# Substitutions in a nanobody directed at an Actinomycetes DUF3024 domain-containing protein

Target, a DUF3024 domain-containing protein from Actinomycetes: MAAVSTPEIHVRRIASYCAGRVPNHLRDQVQVVHNVRGSAVTIIETRPPWDGSDGEWTRRPIAQLRYDRRRWRLWWPDRRNRWHAVDAPAAHSPDPLLEILDDPTRAPFW

Starting nanobody, numbered sequentially along the chain: EVQLQASGGGFVQPGGSLRLSCAASGYSIRLFDMGWFRQAPGKEREFVSAIRYDRGADTYYADSVKGRFTISRDNSKNTVYLQMNSLRAEDTATYYCAPASRSSGSWRASPNTYWGQGTQVTVSS

Modelled complex:
């Protein structure tokens, strides 16, 4: 099925959120990236191997924002990477949902 | 601008207690392992304690402080703490906080750490 196009300005806002999570001098310890697939944007945490080897960085999904009918909704992954909807209203833009990710009283996404 | 501000030091008698705080600004500490380090006059800065970023929040201590010091974090306040009990004269030092990394089983501050002024702990009769 053809994917619904996500608004470019909203995807850039999510990308900017990801880039702003990690100060430049600390990017050798962790990075936060996004992946766009269809109408979903997944926020992903990557870390170097714990043992200090030059191996592949791990990739852990943190959250997924899904765009449908001009609204965004937030989803979280369980330990088996199955997605579950966050109990929050759909939003016109990513910002209210990104604020939930930063709220330490909500589910521990990070 | 990224800043880490340590506070809570002071003068205390041997056997006393102090609680240090380290408030971060300019970024969220929840993605990072965080540590306490200390430096006495004429000595090299040494590792004191670290706490992992994840929900398990595993803690690590230098042998000299195990059982006496407790590290904790409160991500909602963007702050790391060091509870120091049963203080001894050899704990006298300037204490600093920084993001920490582990390599080959040893803890050290992340590269390019800006250490700031730290907070002075003096244990004396």
């Amino acid at each position: 099925m053809a994917a619904v196009s996500t608004p470019e300005i909203h995807v850039r806002r999510i990308a900017s959120y990801c880039a702003g999570r990690v100060p430049n001098h600390l990017r050798d310890q962790v990075q936060v990236v996004h992946n766009v697939r269809g109408s979903a944007v997944t926020i992903i945490e990557t870390r170097p191997p714990w043992d200090g080897s030059d191996g592949e960085w791990t990739r852990r999904p943190i959250a997924q924002l899904r765009y449908d009918r001009r609204r965004w909704r937030l989803w979280w992954p369980d330990r088996r990477n199955r997605w579950h909807a966050v109990d929050a209203p759909a939003a016109h833009s990513p910002d209210p949902l990104l604020e939930i990710l930063d709220d330490p009283t909500r589910a521990p996404f990070w | 601008e990224v800043q880490l501000q340590a506070s809570g030091g002071g003068f205390v008698q041997p056997g006393g207690s102090l609680r240090l705080s380290c408030a971060a600004s300019g970024y969220s500490i929840r993605l990072f392992d965080m540590g306490w380090f200390r430096q006495a006059p004429g000595k090299e800065r040494e590792f004191v304690s670290a706490i992992r970023y994840d929900r398990g929040a595993d803690t690590y201590y230098a042998d000299s402080v195990k059982g006496r010091f407790t590290i904790s974090r409160d991500n909602s306040k963007n702050t790391v703490y060091l509870q120091m009990n049963s203080l001894r004269a050899e704990d006298t030092a300037t204490y600093y906080c920084a993001p920490a990394s582990r390599s080959s089983g040893s803890w050290r501050a992340s590269p390019n750490t800006y250490w700031g002024q730290g907070t002075q702990v003096t244990v004396s009769s």

All structures and binding outcomes here were computed, and none came from an experiment.

## CDR3 beside target Q29

Round 1 introduced A100V/S101R into the binder, and predicted affinity rose far above that of the starting design. A100 had only grazed target Q29, whereas V100 formed a backbone hydrogen bond to it. R101 kept the serine's packing on target Q29, reached P48 and hydrogen-bonded to the D28 backbone. Binder P99 and S110 also gained hydrogen bonds, to target Q29 and D28 respectively. This network probably anchored CDR3, and both substitutions were carried forward.

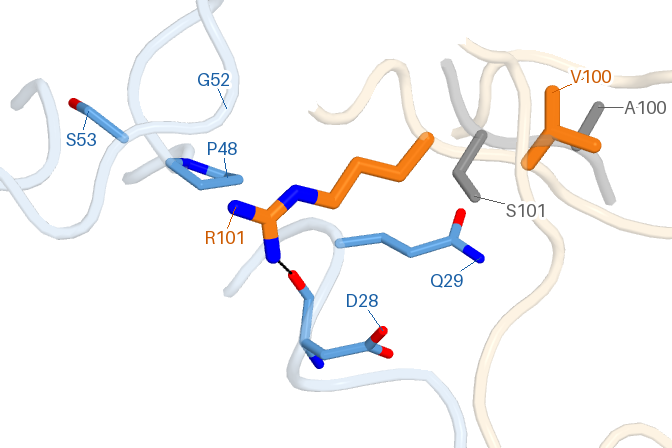
A100V/S101R is shown with old side chains in gray, new ones in orange, and target D28, Q29 and P48 in blue. These views use one predicted model apiece and draw its polar contacts as dashes; the description keeps to bonds found in a majority of the models.

## CDR1 and its neighboring loops

Round 2 tested R30E/L31Y/Y53E, and the verdict was much poorer predicted binding. Binder R30 had rested against target D102 and W110, near the like-charged R21. Binder L31 had packed on target R21 and W110, and both L31 and Y53 had hydrogen-bonded to target R47. The variant could not be placed reliably, leaving the cause unresolved.

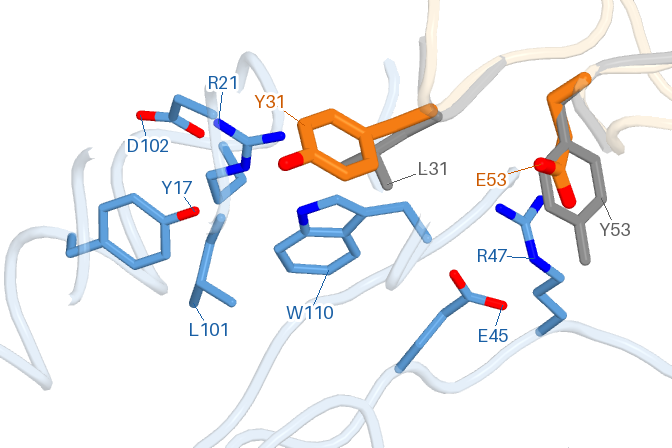
L31Y/Y53E is shown near target R21, E45, R47 and W110, with the variant laid onto the earlier design's pose.

When Y27E/L31P was introduced in round 3, the modelled complex was much weaker. Binder Y27 had covered target P23 and L26, a nonpolar patch ill suited to glutamate. Proline restricts the backbone and lacks an amide hydrogen, so it may have disrupted the backbone bond from L31 to target R47. No dependable pose emerged to check either idea.

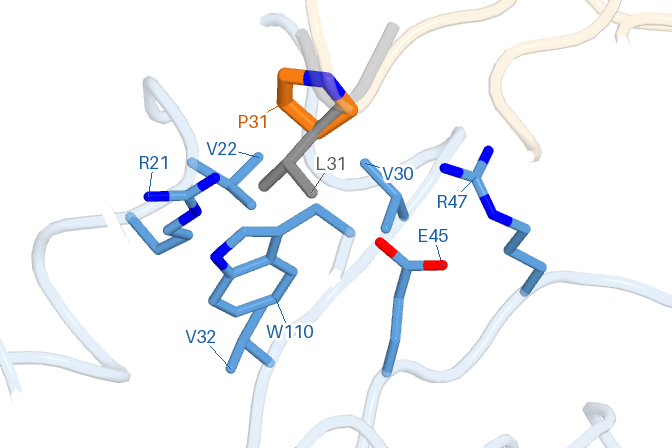
L31P is shown among target R21, V22, R47 and W110.

Relative to the best design so far, R30K/W107D in round 4 gave a far poorer predicted binder. Lysine preserved the charge near target D102, while aspartate replaced a binder ring that had lain against target W50. Losing that aromatic contact was a plausible cause, although the substitutions were not separated and the variant's placement was uncertain.

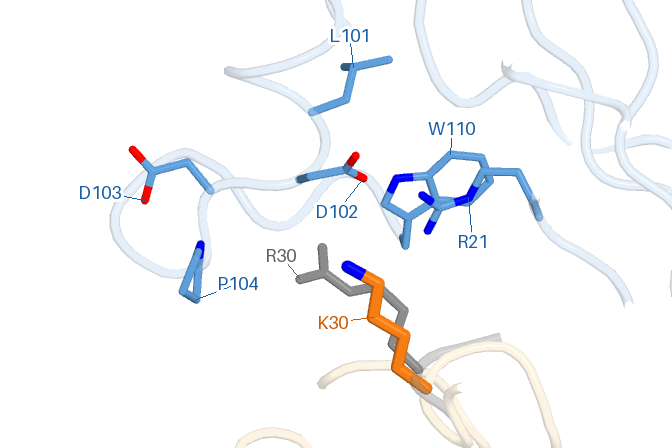
R30K is shown beside target R21, D102 and W110.

The Y27F/S103R variant of round 5 appeared to have higher computed affinity than the best design so far. F27 packed on target P23 and L26 as tyrosine had, suggesting that the hydroxyl was dispensable. R103, like the serine, only brushed target G52. The contacts did not explain the gain, but both substitutions were retained.

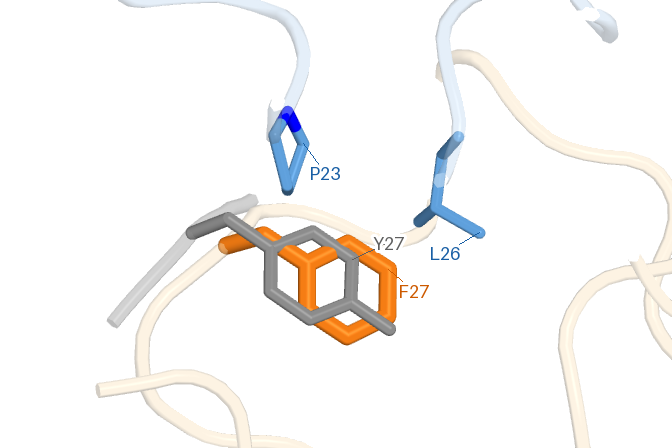
Y27F is shown against target P23 and L26.

For F32L/P99R in round 6, the prediction was much poorer binding. Binder F32 had sat among target V22, L26, Q29 and V30, while binder P99 had touched target L26 and made a backbone hydrogen bond to Q29. The variant had no reliable pose. Leucine may have underfilled this largely hydrophobic site, or arginine may have crowded it with a charge.

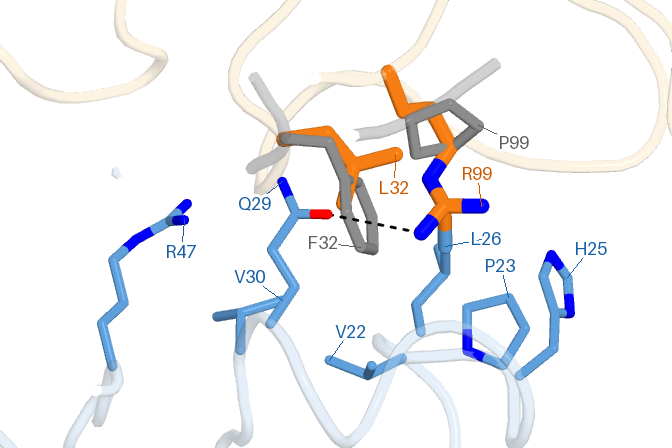
F32L/P99R is shown with target V22, L26, Q29 and V30.

With F27N/Y53E in round 7, the predicted complex became much weaker. Two binder rings were removed, one from target P23 and L26 and the other from target R47, and no convincing arrangement was found. Glutamate might in principle pair with target R47, but the nearby target E45 could have opposed it.

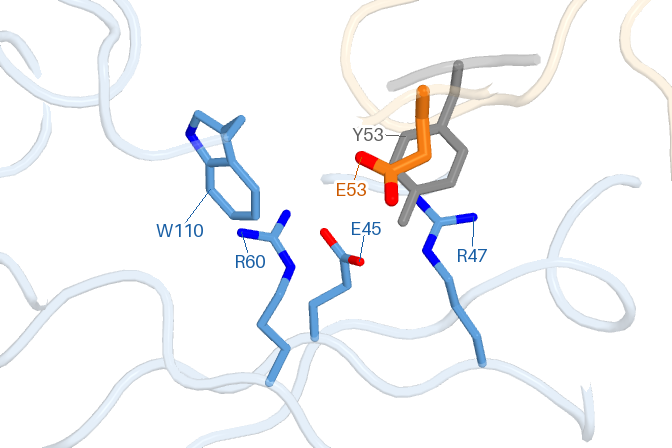
Y53E is shown near target E45, R47 and R60.

## The loops around target Q29, R47 and W50

Compared with the best design so far, W107Q/P111L in round 8 produced a much poorer binder by prediction. W107 had packed on target W50, and binder P111 had lightly touched target H25 and D28; neither replacement held a steady contact. Binder Y60 also lost target W50, and the hydrogen bonds from P99 and R101 to target Q29 and D28 disappeared, suggesting a wider disturbance of CDR3.

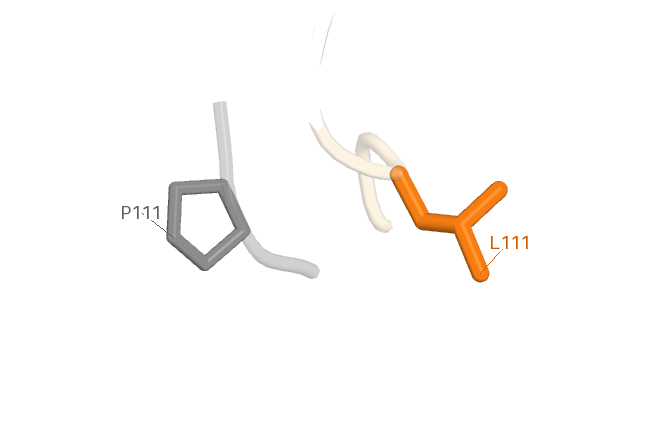
P111L is shown with the old binder laid onto the new pose and no target residue close enough to draw.

Round 9 combined F32Q/Y53F/V100Q, and expected affinity fell far below that of the best design so far. Glutamine replaced the ring facing target V22, L26 and V30, binder position 53 lost its hydroxyl beside target R47, and position 100 became larger and polar next to target Q29. Lost hydrophobic packing was one possible cause, but the modelled pose was too uncertain to tell.

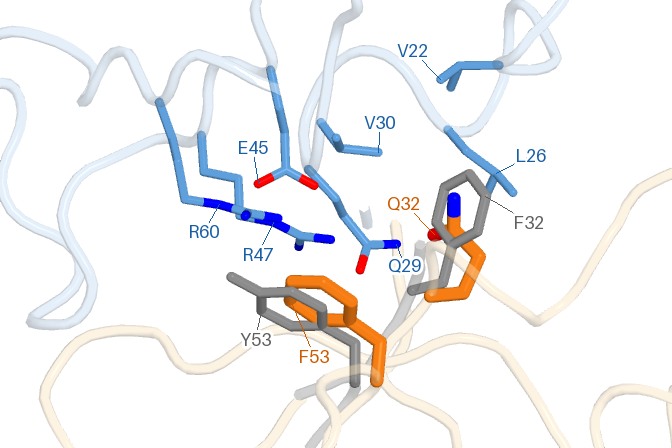
F32Q/Y53F is shown with target V22, L26, V30 and R47.

The result for L31Y/R102V in round 10 was much poorer predicted binding. Y31 kept the leucine's contacts with target R47 and W110 and added packing and a hydrogen bond to R21. Binder position 102 switched from target W50 to D51. These contacts did not account for the large decline.

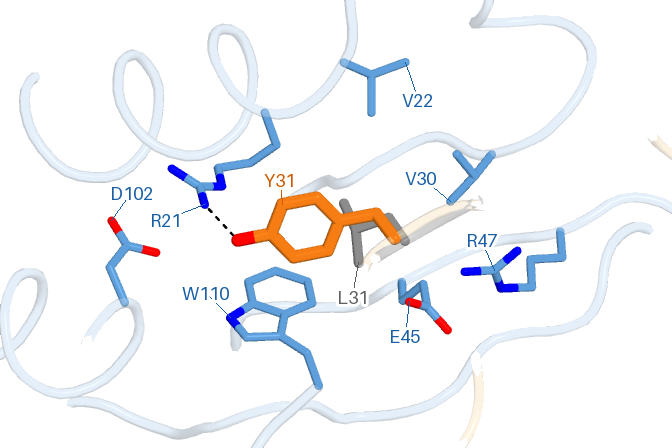
L31Y is shown among target R21, R47 and W110.

When round 11 introduced F32Y/R102I/S110V, the computed complex was far weaker. Tyrosine added a hydroxyl at a mostly nonpolar site, isoleucine replaced the arginine lying on target W50, and valine removed the hydroxyl of a serine that had hydrogen-bonded to target D28 and Q29. Without a trustworthy pose, no single change could be blamed.

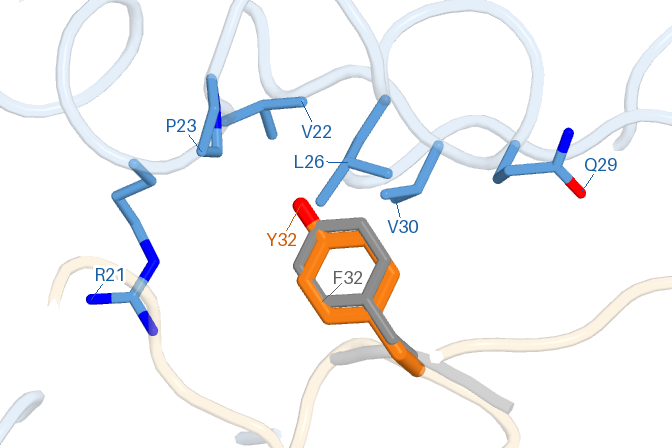
F32Y is shown beside target V22, L26, Q29 and V30.

Against the best design so far, Y53N/P99T in round 12 made a much poorer predicted binder. N53 still hydrogen-bonded to target R47 but lacked the ring's packing. T99 lost the proline's contact with target L26 and its backbone bond to Q29. Binder F27 also left target L26, and V100 lost its bond to target Q29. New hydrogen bonds from binder R30 to the backbone of target L101 and D102 evidently did not compensate.

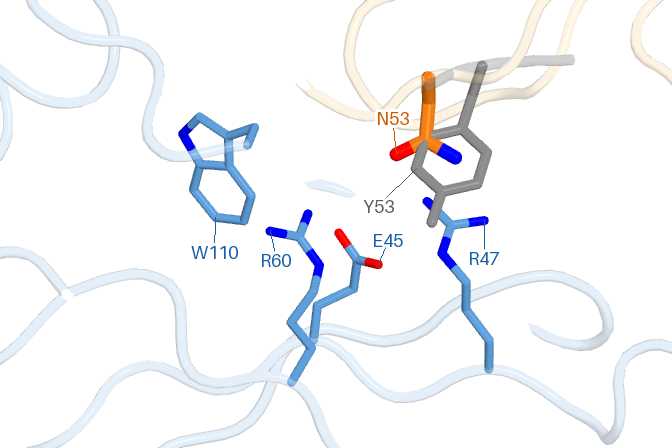
Y53N is shown near target E45, R47 and W110.

## CDR3 along target D28 and D51

In round 13, the S110K/P111G variant seemed to have far lower modelled affinity than the best design so far. K110 exchanged the serine's hydrogen bonds to target D28 and Q29 for a salt bridge with D28 and a bond to the H25 backbone, while binder G111 made no lasting contact. Binder P99 and V100 both lost their backbone bonds to target Q29. The longer lysine or the flexible glycine may have shifted the loop.

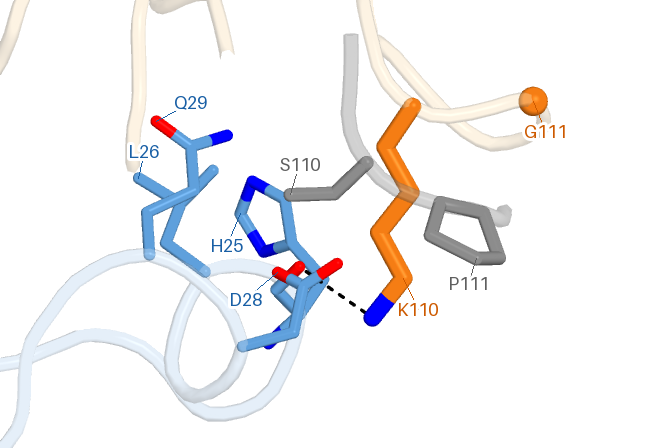
S110K/P111G is shown with target H25, D28 and Q29.

R52Y/S110L in round 14 came out with much poorer predicted binding. Binder R52 had lain against target W50, and leucine could not reproduce the polar side chain of binder S110 beside target D28 and Q29. Either change could have mattered, as the variant found no well-defined position.

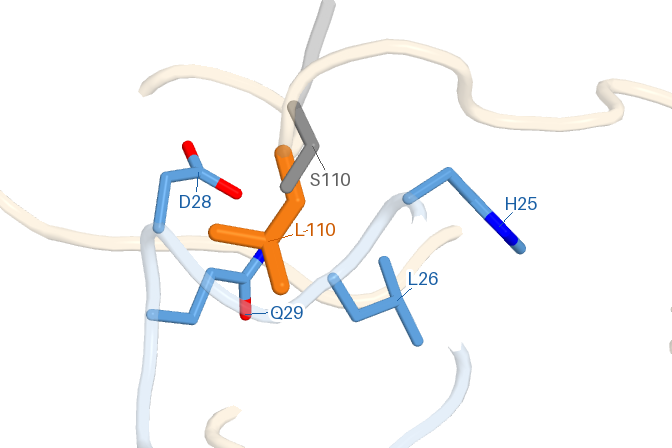
S110L is shown near target H25, D28 and Q29, with the variant laid onto the earlier design's pose.

When R30K/D33A/R102Y was introduced in round 15, the predicted complex was tighter. K30 packed on target W110, which the arginine had by then only skimmed. A33, like the aspartate, scarcely reached target Q29. Y102 packed on target D51 in place of W50, and binder Y53 lost its hydrogen bond to target R47. The gain could not be assigned to one substitution, and all three were kept. The tolerance of R30K here pointed toward W107D as the liability in round 4.

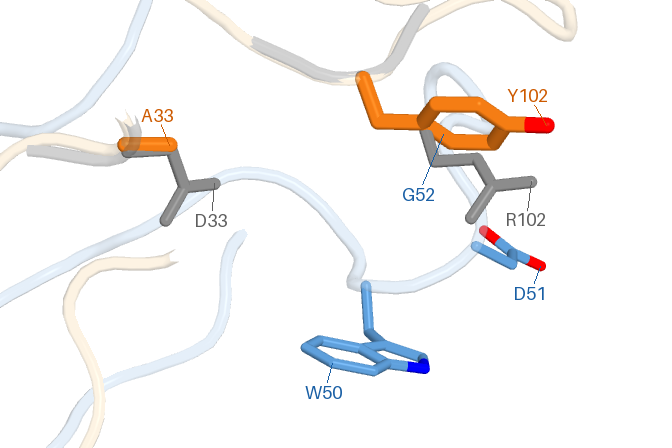
D33A/R102Y is shown with target W50, D51 and G52.

Relative to the best design so far, R101E/S110V in round 16 yielded a far poorer predicted binder. E101 hydrogen-bonded to target Q29 but lost the arginine's contacts with D28 and P48, and its charge probably suited this acidic region badly. V110 packed on target L26 and Q29 without the serine's hydrogen bonds. Binder P99 and V100 lost their bonds to target Q29, and Y102 left target D51.

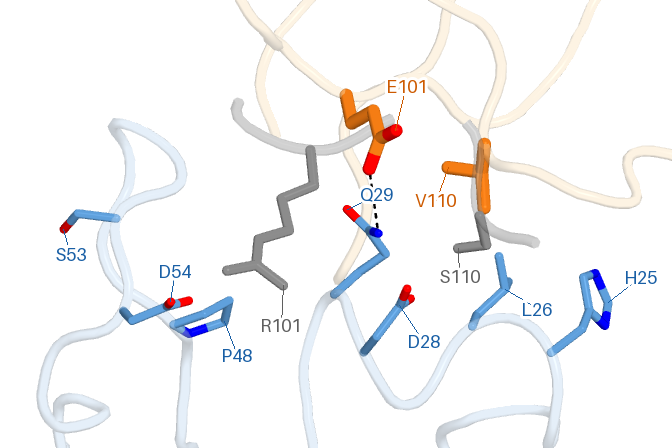
R101E/S110V is shown among target L26, D28, Q29, P48 and D54.

## The interface as a whole

The best design overall came from round 15 and carried Y27F/R30K/D33A/A100V/S101R/R102Y/S103R. It was predicted to bind far better than the starting design, with a confidently modelled interface.

Its sequence: EVQLQASGGGFVQPGGSLRLSCAASGFSIKLFAMGWFRQAPGKEREFVSAIRYDRGADTYYADSVKGRFTISRDNSKNTVYLQMNSLRAEDTATYYCAPVRYRSGSWRASPNTYWGQGTQVTVSS

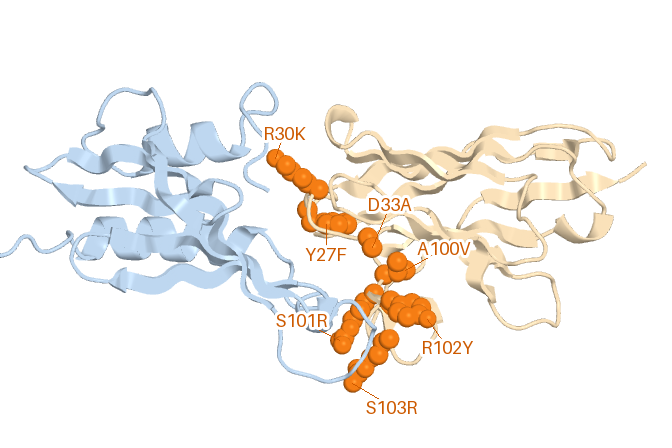
The whole final complex is shown with the target in pale blue, the binder in pale orange and side chains that differ from the start as orange spheres.

The predictions favored a CDR3 fastened to target D28 and Q29 through the backbones of binder P99 and V100, a long cationic R101 and a small polar S110. Further along the target, D51 met binder Y102, D54 formed a salt bridge with binder R103, and G52 shared a backbone hydrogen bond with binder S104.

They also favored phenylalanines at binder positions 27 and 32 over the nonpolar target residues V22, P23, L26 and V30. Binder K30 and L31 sat on target W110, and binder R52 on target W50. At target R47, the ring packing of binder Y53 seemed to matter more than its hydrogen bond.

Although substitutions were always tested in combination, the predictions argued against polar replacements for binder F27, F32 and W107, acidic residues at 53 or 101, replacement of L31, P99 or P111, and larger side chains at 110. Above all, they disfavored variants that gave up the backbone hydrogen bonds to target Q29, even when new contacts formed elsewhere.